Scientist: An exposed phenylalanine ends a strand in the site this nanobody covers on the ubiquitin-like domain-containing protein of Erythranthe guttata.

The target is: MAAAGAQRVKEEKSEIIILNIQYNETGGQKYSFSTFTDVPLKEIFRKFCNNQDLIYGSIRFMIDGDRIRETQTPRDLKLEDGDLIDAFNDQIGGGCW

The starting nanobody is: EVQLVESGGGLVQPGGSLRLSCAASGVTFSFNIMGWFRQAPGKGREFVATHLILIDGSRTNYADSVKGRFTISRDNAGNSVYLQMNSLRAEDTAVYYCLFNRDIIRTNEDSYGYWGQGTQVTVSS

In silico complex, binder last:
Amino acid sequence: MAAAGAQRVKEEKSEIIILNIQYNETGGQKYSFSTFTDVPLKEIFRKFCNNQDLIYGSIRFMIDGDRIRETQTPRDLKLEDGDLIDAFNDQIGGGCW
Amino acid sequence: EVQLVESGGGLVQPGGSLRLSCAASGVTFSFNIMGWFRQAPGKGREFVATHLILIDGSRTNYADSVKGRFTISRDNAGNSVYLQMNSLRAEDTAVYYCLFNRDIIRTNEDSYGYWGQGTQVTVSS
Repeated sequence: MAAAGAQRVKEEKSEIIILNIQYNETGGQKYSFSTFTDVPLKEIFRKFCNNQDLIYGSIRFMIDGDRIRETQTPRDLKLEDGDLIDAFNDQIGGGCW
Repeated sequence: EVQLVESGGGLVQPGGSLRLSCAASGVTFSFNIMGWFRQAPGKGREFVATHLILIDGSRTNYADSVKGRFTISRDNAGNSVYLQMNSLRAEDTAVYYCLFNRDIIRTNEDSYGYWGQGTQVTVSS
């Protein structure tokens, strides 16, 4: 598959990707974001928090049970179009700033 | 209703230039991505150029085949995107489509993006 993938000319270039964020405080409402595979995920995380009137540092973002670091990109995590990122309130007892 | 209209296509000789425009009407929301794609006869749509608005700026991306010849720009006030195409080649012959993607949507309420109807660019001697 990797050789066939190289033939599809999916190189290291920026590509549009649609990612979903699901926030448990809104009853599981999903929000969709258009971004690029080489743009750090903090871009859509900050947009999400701004849209929801949340403090960016107060939310943890998770995929497959693992916390996403804000500097990681969709390419770093091998995300695919339509993938779901879970957003949770970070509990105040653990949220030393 | 959102409508995207491309313009500026036409017939041009190799080495010539064209400027494409695409404008969105009927919208009260913003777009974070504006871009151009093209489709040659018998092929799928291929990426040409995009402009992405970031919280702290913007970035542009180009297909390797057009880098240095094409320039994407946008009108921040008017929901319009442009593609300046210089040094045109026969291989650039295609229908060019604009794509506008919304910044953020609630899933299942709105479309992610909108396509224009296409404008023909023909590069021929």

Colleague: That is the target's F36. Every structure and binding change here is computed by a model, not measured.

Scientist: The first candidate mutates I to W at position 33, in CDR1. The isoleucine rests against target I16, S34, T35 and F36. Would the predicted grip loosen?

Colleague: Yes, greatly. The model finds no reliable placement, probably because tryptophan is too bulky here.

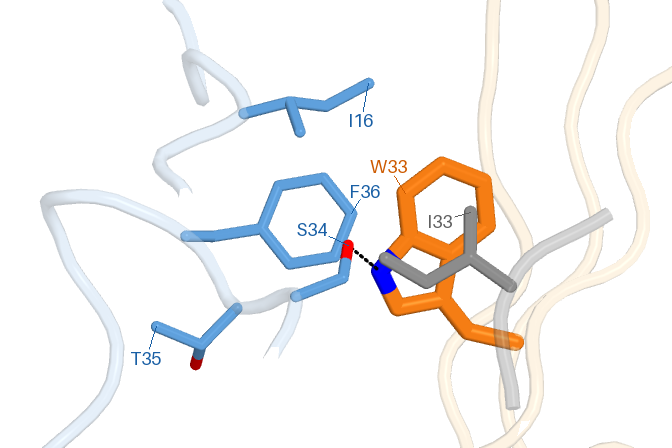
I to W at position 33, with the old side chain gray, the new orange, and target I16, S34, T35 and F36 blue. In every panel, a dashed line is a polar contact in that particular model; the text goes by what most predictions agree on, which may be fewer bonds.

Scientist: In CDR3, D103 forms a salt bridge with target K47. Does D to F at position 103 reduce predicted affinity?

Colleague: Yes, sharply, leaving no dependable pose. Losing the charge pair is a plausible cause.

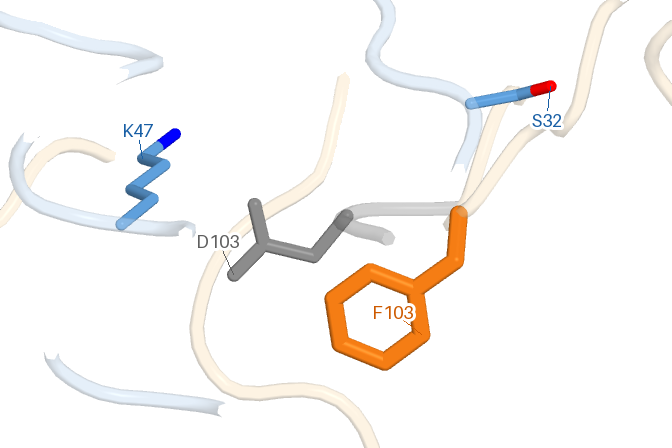
D to F at position 103, overlaid on the earlier pose, with target S32 and K47.

Scientist: CDR3's Y112 lies against target I18 and S32. True or false: Y to F at position 112 would outperform the baseline.

Colleague: True in the model, so it becomes the baseline. The ring keeps both contacts and adds target F33 and S34, perhaps settling closer without its hydroxyl.

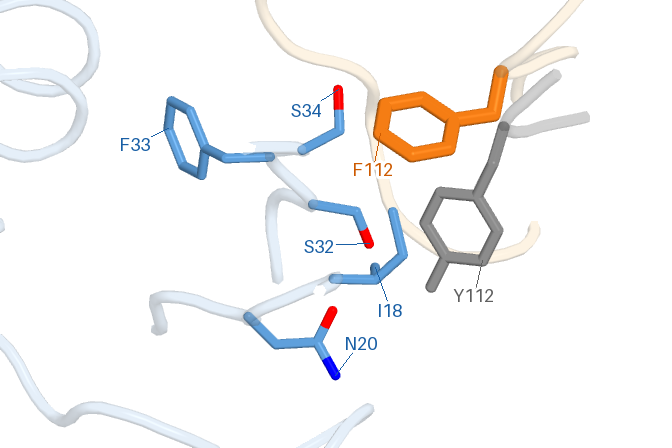
Y to F at position 112, with target I18, S32, F33 and S34.

Scientist: CDR3's R102 only grazes target S34. Would R to H at position 102 loosen the modelled grip?

Colleague: Yes, severely, and the pose becomes uncertain. The contacts don't explain why.

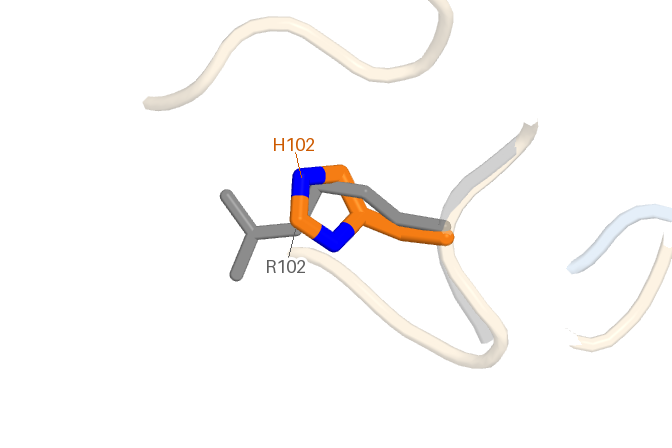
R to H at position 102, overlaid on the earlier pose, with no target residue near enough to draw.

Scientist: Take N to T at position 32, I to L at position 55 and N to L at position 101 together. N32 hydrogen-bonds to target S34, which N101 brushes, while CDR2's I55 touches target K42, E43 and R46. Does predicted affinity fall?

Colleague: No, it rises, and all three carry forward. Binder T32 hydrogen-bonds to target K47, L55 keeps target E43 and R46, and L101 covers target I16 and S34. The added nonpolar contact may help, but no mutation is isolated.

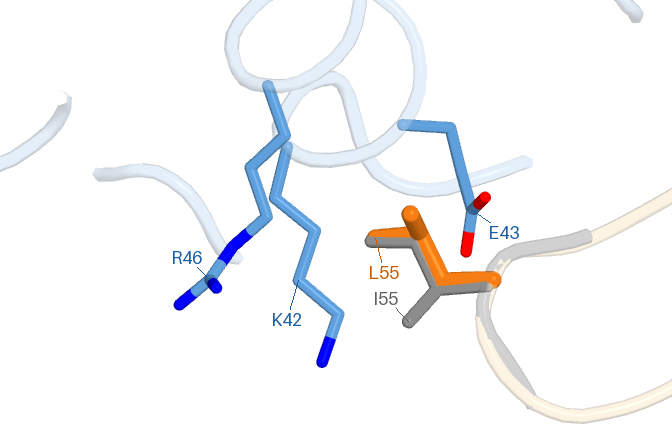
I to L at position 55, with target K42, E43 and R46.

Scientist: True or false: L to G at position 101, removing that CDR3 side chain from target I16 and S34, would beat the baseline.

Colleague: False, it is predicted to do far worse, with no convincing placement. Glycine probably leaves a gap and makes the loop floppier.

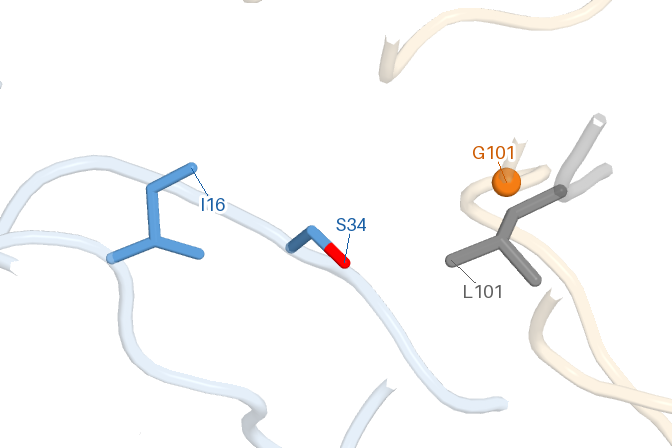
L to G at position 101, with target I16 and S34.

Scientist: CDR3's I105 touches target S32, and their backbones hydrogen-bond. Would I to V at position 105 cost grip?

Colleague: No, the predicted grip is similar, so isoleucine stays. Both contacts survive, presumably because backbone pairing doesn't need the extra carbon.

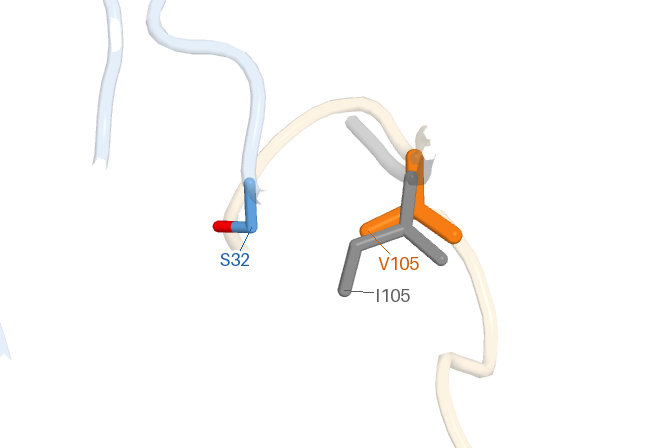
I to V at position 105, with target S32.

Scientist: CDR2's T50 scarcely reaches target F36. Does T to A at position 50 reduce affinity?

Colleague: No, computed affinity increases, and alanine joins the baseline. It nestles against target I16 and F36, and the binder's framework F37 and F47 also reach I16, though binder L55 loses target E43. A smaller side chain may let the surfaces close together.

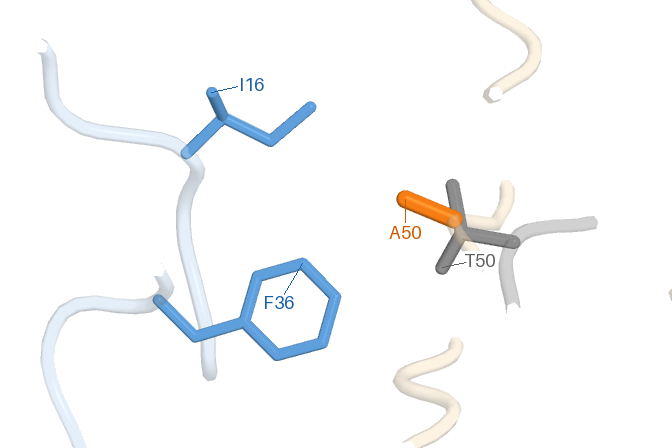
T to A at position 50, with target I16 and F36.

Scientist: CDR3's R106 hydrogen-bonds to target Q29 and leans on target Y31. True or false: R to E at position 106 would outperform the baseline.

Colleague: False, they tie in the model, so arginine remains. Glutamate keeps only the Y31 contact, suggesting that charge matters little here.

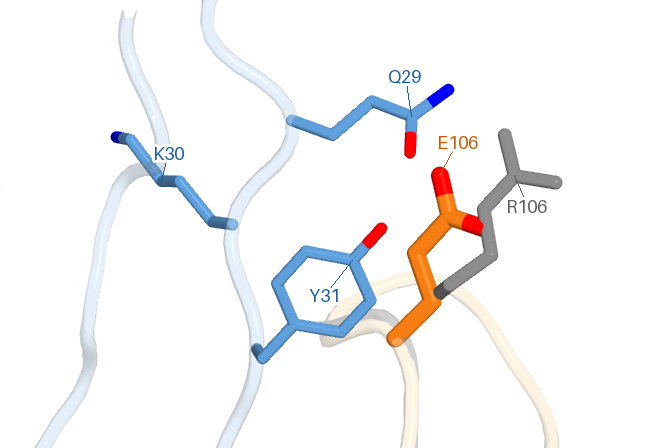
R to E at position 106, with target Q29, K30 and Y31.

Scientist: CDR2's R59 lies across target F36 and V39 and salt-bridges target D38. Would R to H at position 59 weaken the grip?

Colleague: No, the modelled grip holds, and the baseline stands. Histidine keeps the packing and hydrogen-bonds to D38, apparently an adequate substitute.

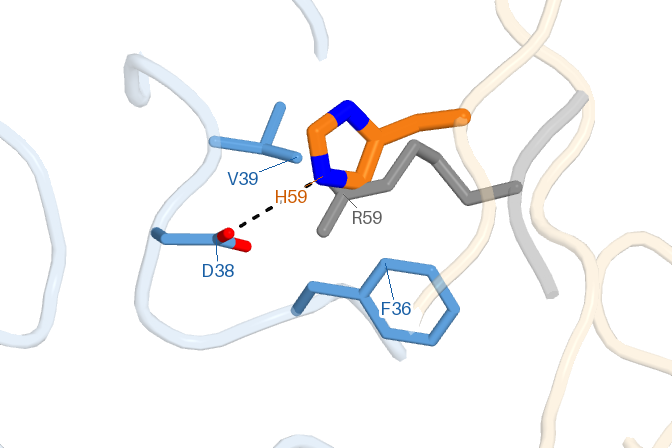
R to H at position 59, with target F36, D38 and V39.

Scientist: Now combine I to T at position 33, A to L at position 50 and L to G at position 101. On the target, the isoleucine touches I16 and S34 through F36, the alanine I16 and F36, and the leucine now I18 and S34. Does predicted affinity drop?

Colleague: Yes, steeply, with no trustworthy pose. The glycine alone does similar damage earlier, so the other two can't be judged.

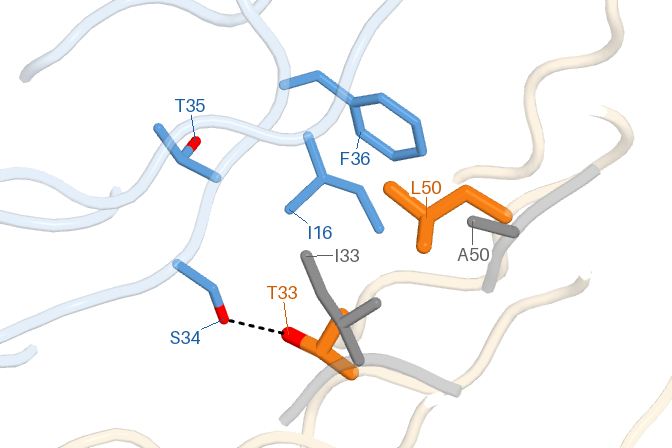
I to T at position 33 and A to L at position 50, with target I16, S34, T35 and F36.

Scientist: Consider L to M at position 52, L to Y at position 99 and L to H at position 101. CDR2's L52 touches target T35, F36 and V39, CDR3's L99 skims target I16, and L101 meets target I18 and S34. True or false: this candidate would beat the baseline.

Colleague: False, it is expected to underperform. The packing at these positions persists and histidine hydrogen-bonds to S34, but binder L54 loses target E43, and binder T107 loses hydrogen bonds to target Y31 and S32. The larger rings may shift the loops.

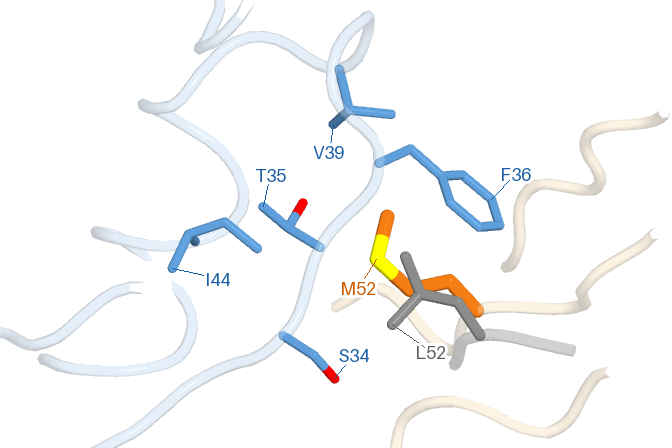
L to M at position 52, with target T35, F36 and V39.

Scientist: CDR2's L54 sits against target E43. Would L to I at position 54 loosen the grip?

Colleague: No, the prediction hardly moves, so leucine stays. Isoleucine also touches E43, probably because it is similar in size.

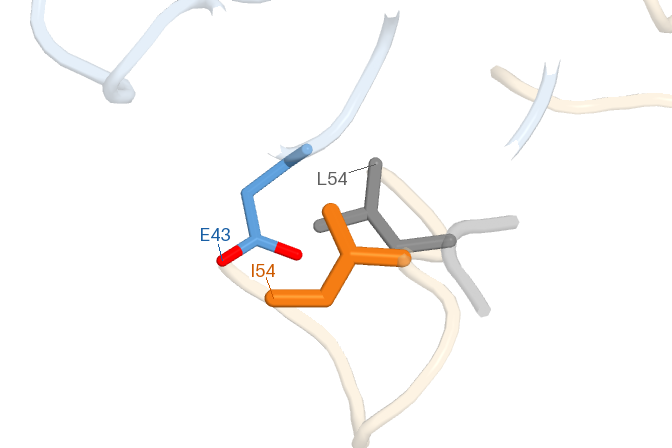
L to I at position 54, with target E43.

Scientist: CDR2's D56 salt-bridges target R46. Does D to Q at position 56 reduce affinity?

Colleague: No, predicted affinity seems steady, and aspartate remains. Glutamine only brushes R46, so that bridge probably contributes little.

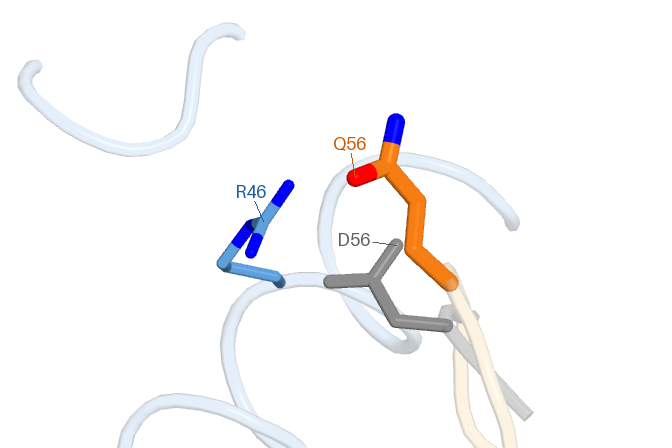
D to Q at position 56, with target R46.

Scientist: Back to the isoleucine against target I16, S34, T35 and F36. True or false: I to D at position 33 would outperform the baseline.

Colleague: False, it is predicted to fall far behind, without a reliable pose. Burying a charge beside nonpolar side chains is likely costly.

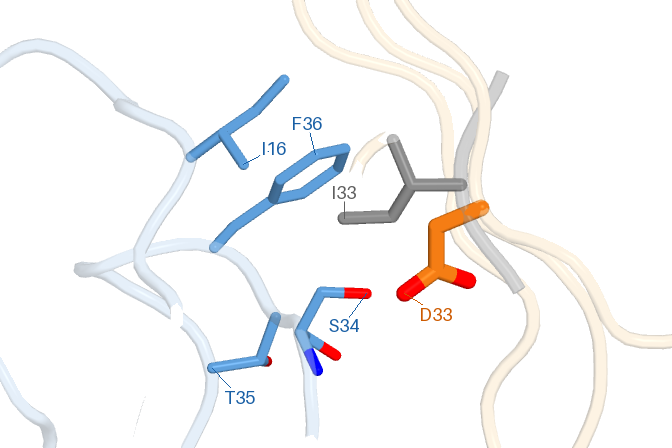
I to D at position 33, overlaid on the earlier pose, with target I16, S34, T35 and F36.

Scientist: At that same spot, take I to V at position 33, plus T to N at position 32 and D to E at position 56. The threonine bonds to target K47, the aspartate to target R46. Would the grip slip?

Colleague: No, the computed grip is about equal, so none is kept. Asparagine hydrogen-bonds to target S34, glutamate preserves the bridge, and valine retains target I16 and S34, perhaps sufficing because it is branched and nonpolar.

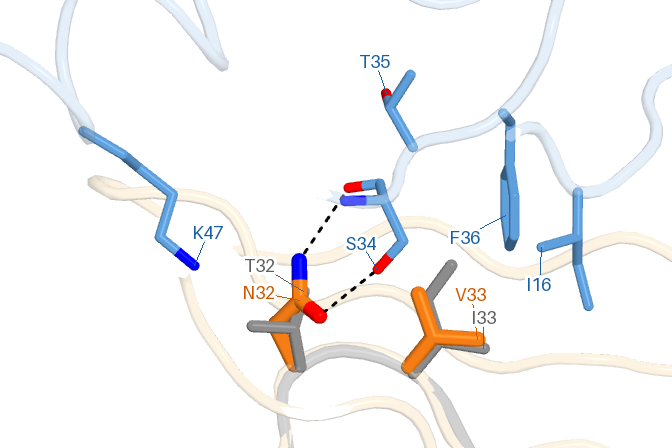
I to V at position 33 and T to N at position 32, with target I16, S34, F36 and K47.

Scientist: What about R to V at position 59, L to V at position 101 and F to S at position 112? On the target, the arginine meets F36, D38 and V39, the leucine I18 and S34, and the phenylalanine I18 and S32 through S34. Does affinity decrease?

Colleague: No, modelled affinity seems level, and the baseline stays. Both valines keep the packing, but the D38 bridge goes and serine hardly reaches I18. The contacts don't explain the tie.

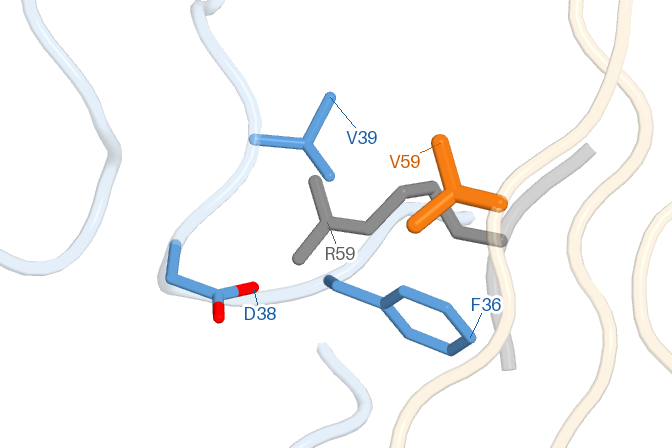
R to V at position 59, with target F36, D38 and V39.

Scientist: Binder L99 just grazes target I16. True or false: L to I at position 99 would beat the baseline.

Colleague: False, a tie is predicted, so leucine remains. Isoleucine merely skims target A4, suggesting that neither contributes much.

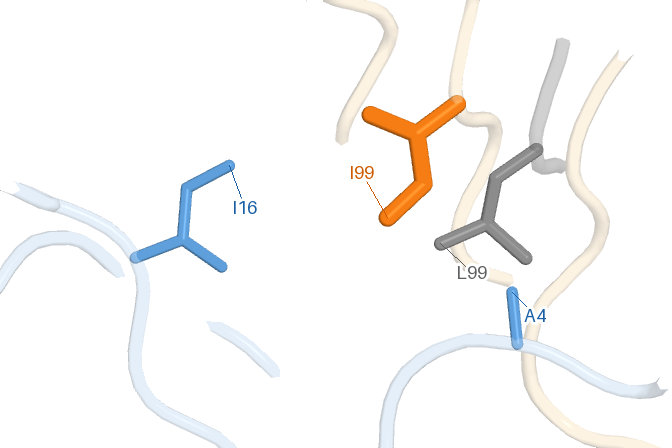
L to I at position 99, with target A4 and I16.

Scientist: Which design is best overall?

Colleague: The one carrying T32, A50, L55, L101 and F112, predicted to bind far better than the start, with a confidently modelled interface.

Its sequence is: EVQLVESGGGLVQPGGSLRLSCAASGVTFSFTIMGWFRQAPGKGREFVAAHLILLDGSRTNYADSVKGRFTISRDNAGNSVYLQMNSLRAEDTAVYYCLFLRDIIRTNEDSFGYWGQGTQVTVSS

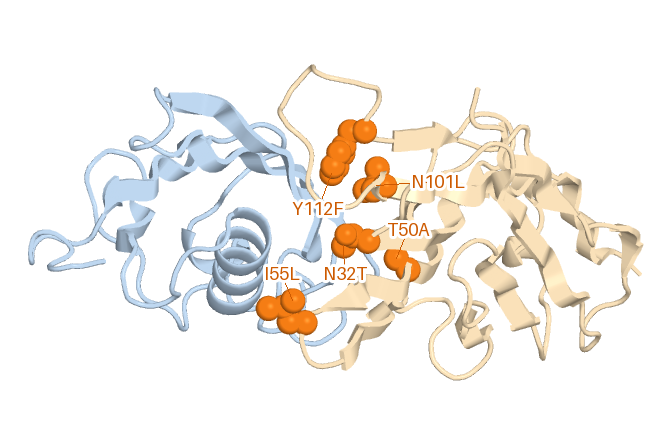
The final complex, with the target pale blue, the binder pale orange and side chains that differ from the start as orange spheres.

Scientist: So what does this target want from a binder?

Colleague: The predictions favor closely fitted nonpolar side chains over target I16, I18, S34 and F36. On the binder, that means a medium branched residue at 33, a small one at 50, probably an aliphatic one at 101, and phenylalanine over tyrosine at 112, though that ring may be dispensable. They also favor keeping binder R102, and D103 opposite target K47. Binder positions 105 and 107 pair with the target's strand through their backbones, while 54, 56, 59 and 106 tolerate the substitutions tried. The predictions argue against a bulky ring or negative charge at 33, and against glycine at 101.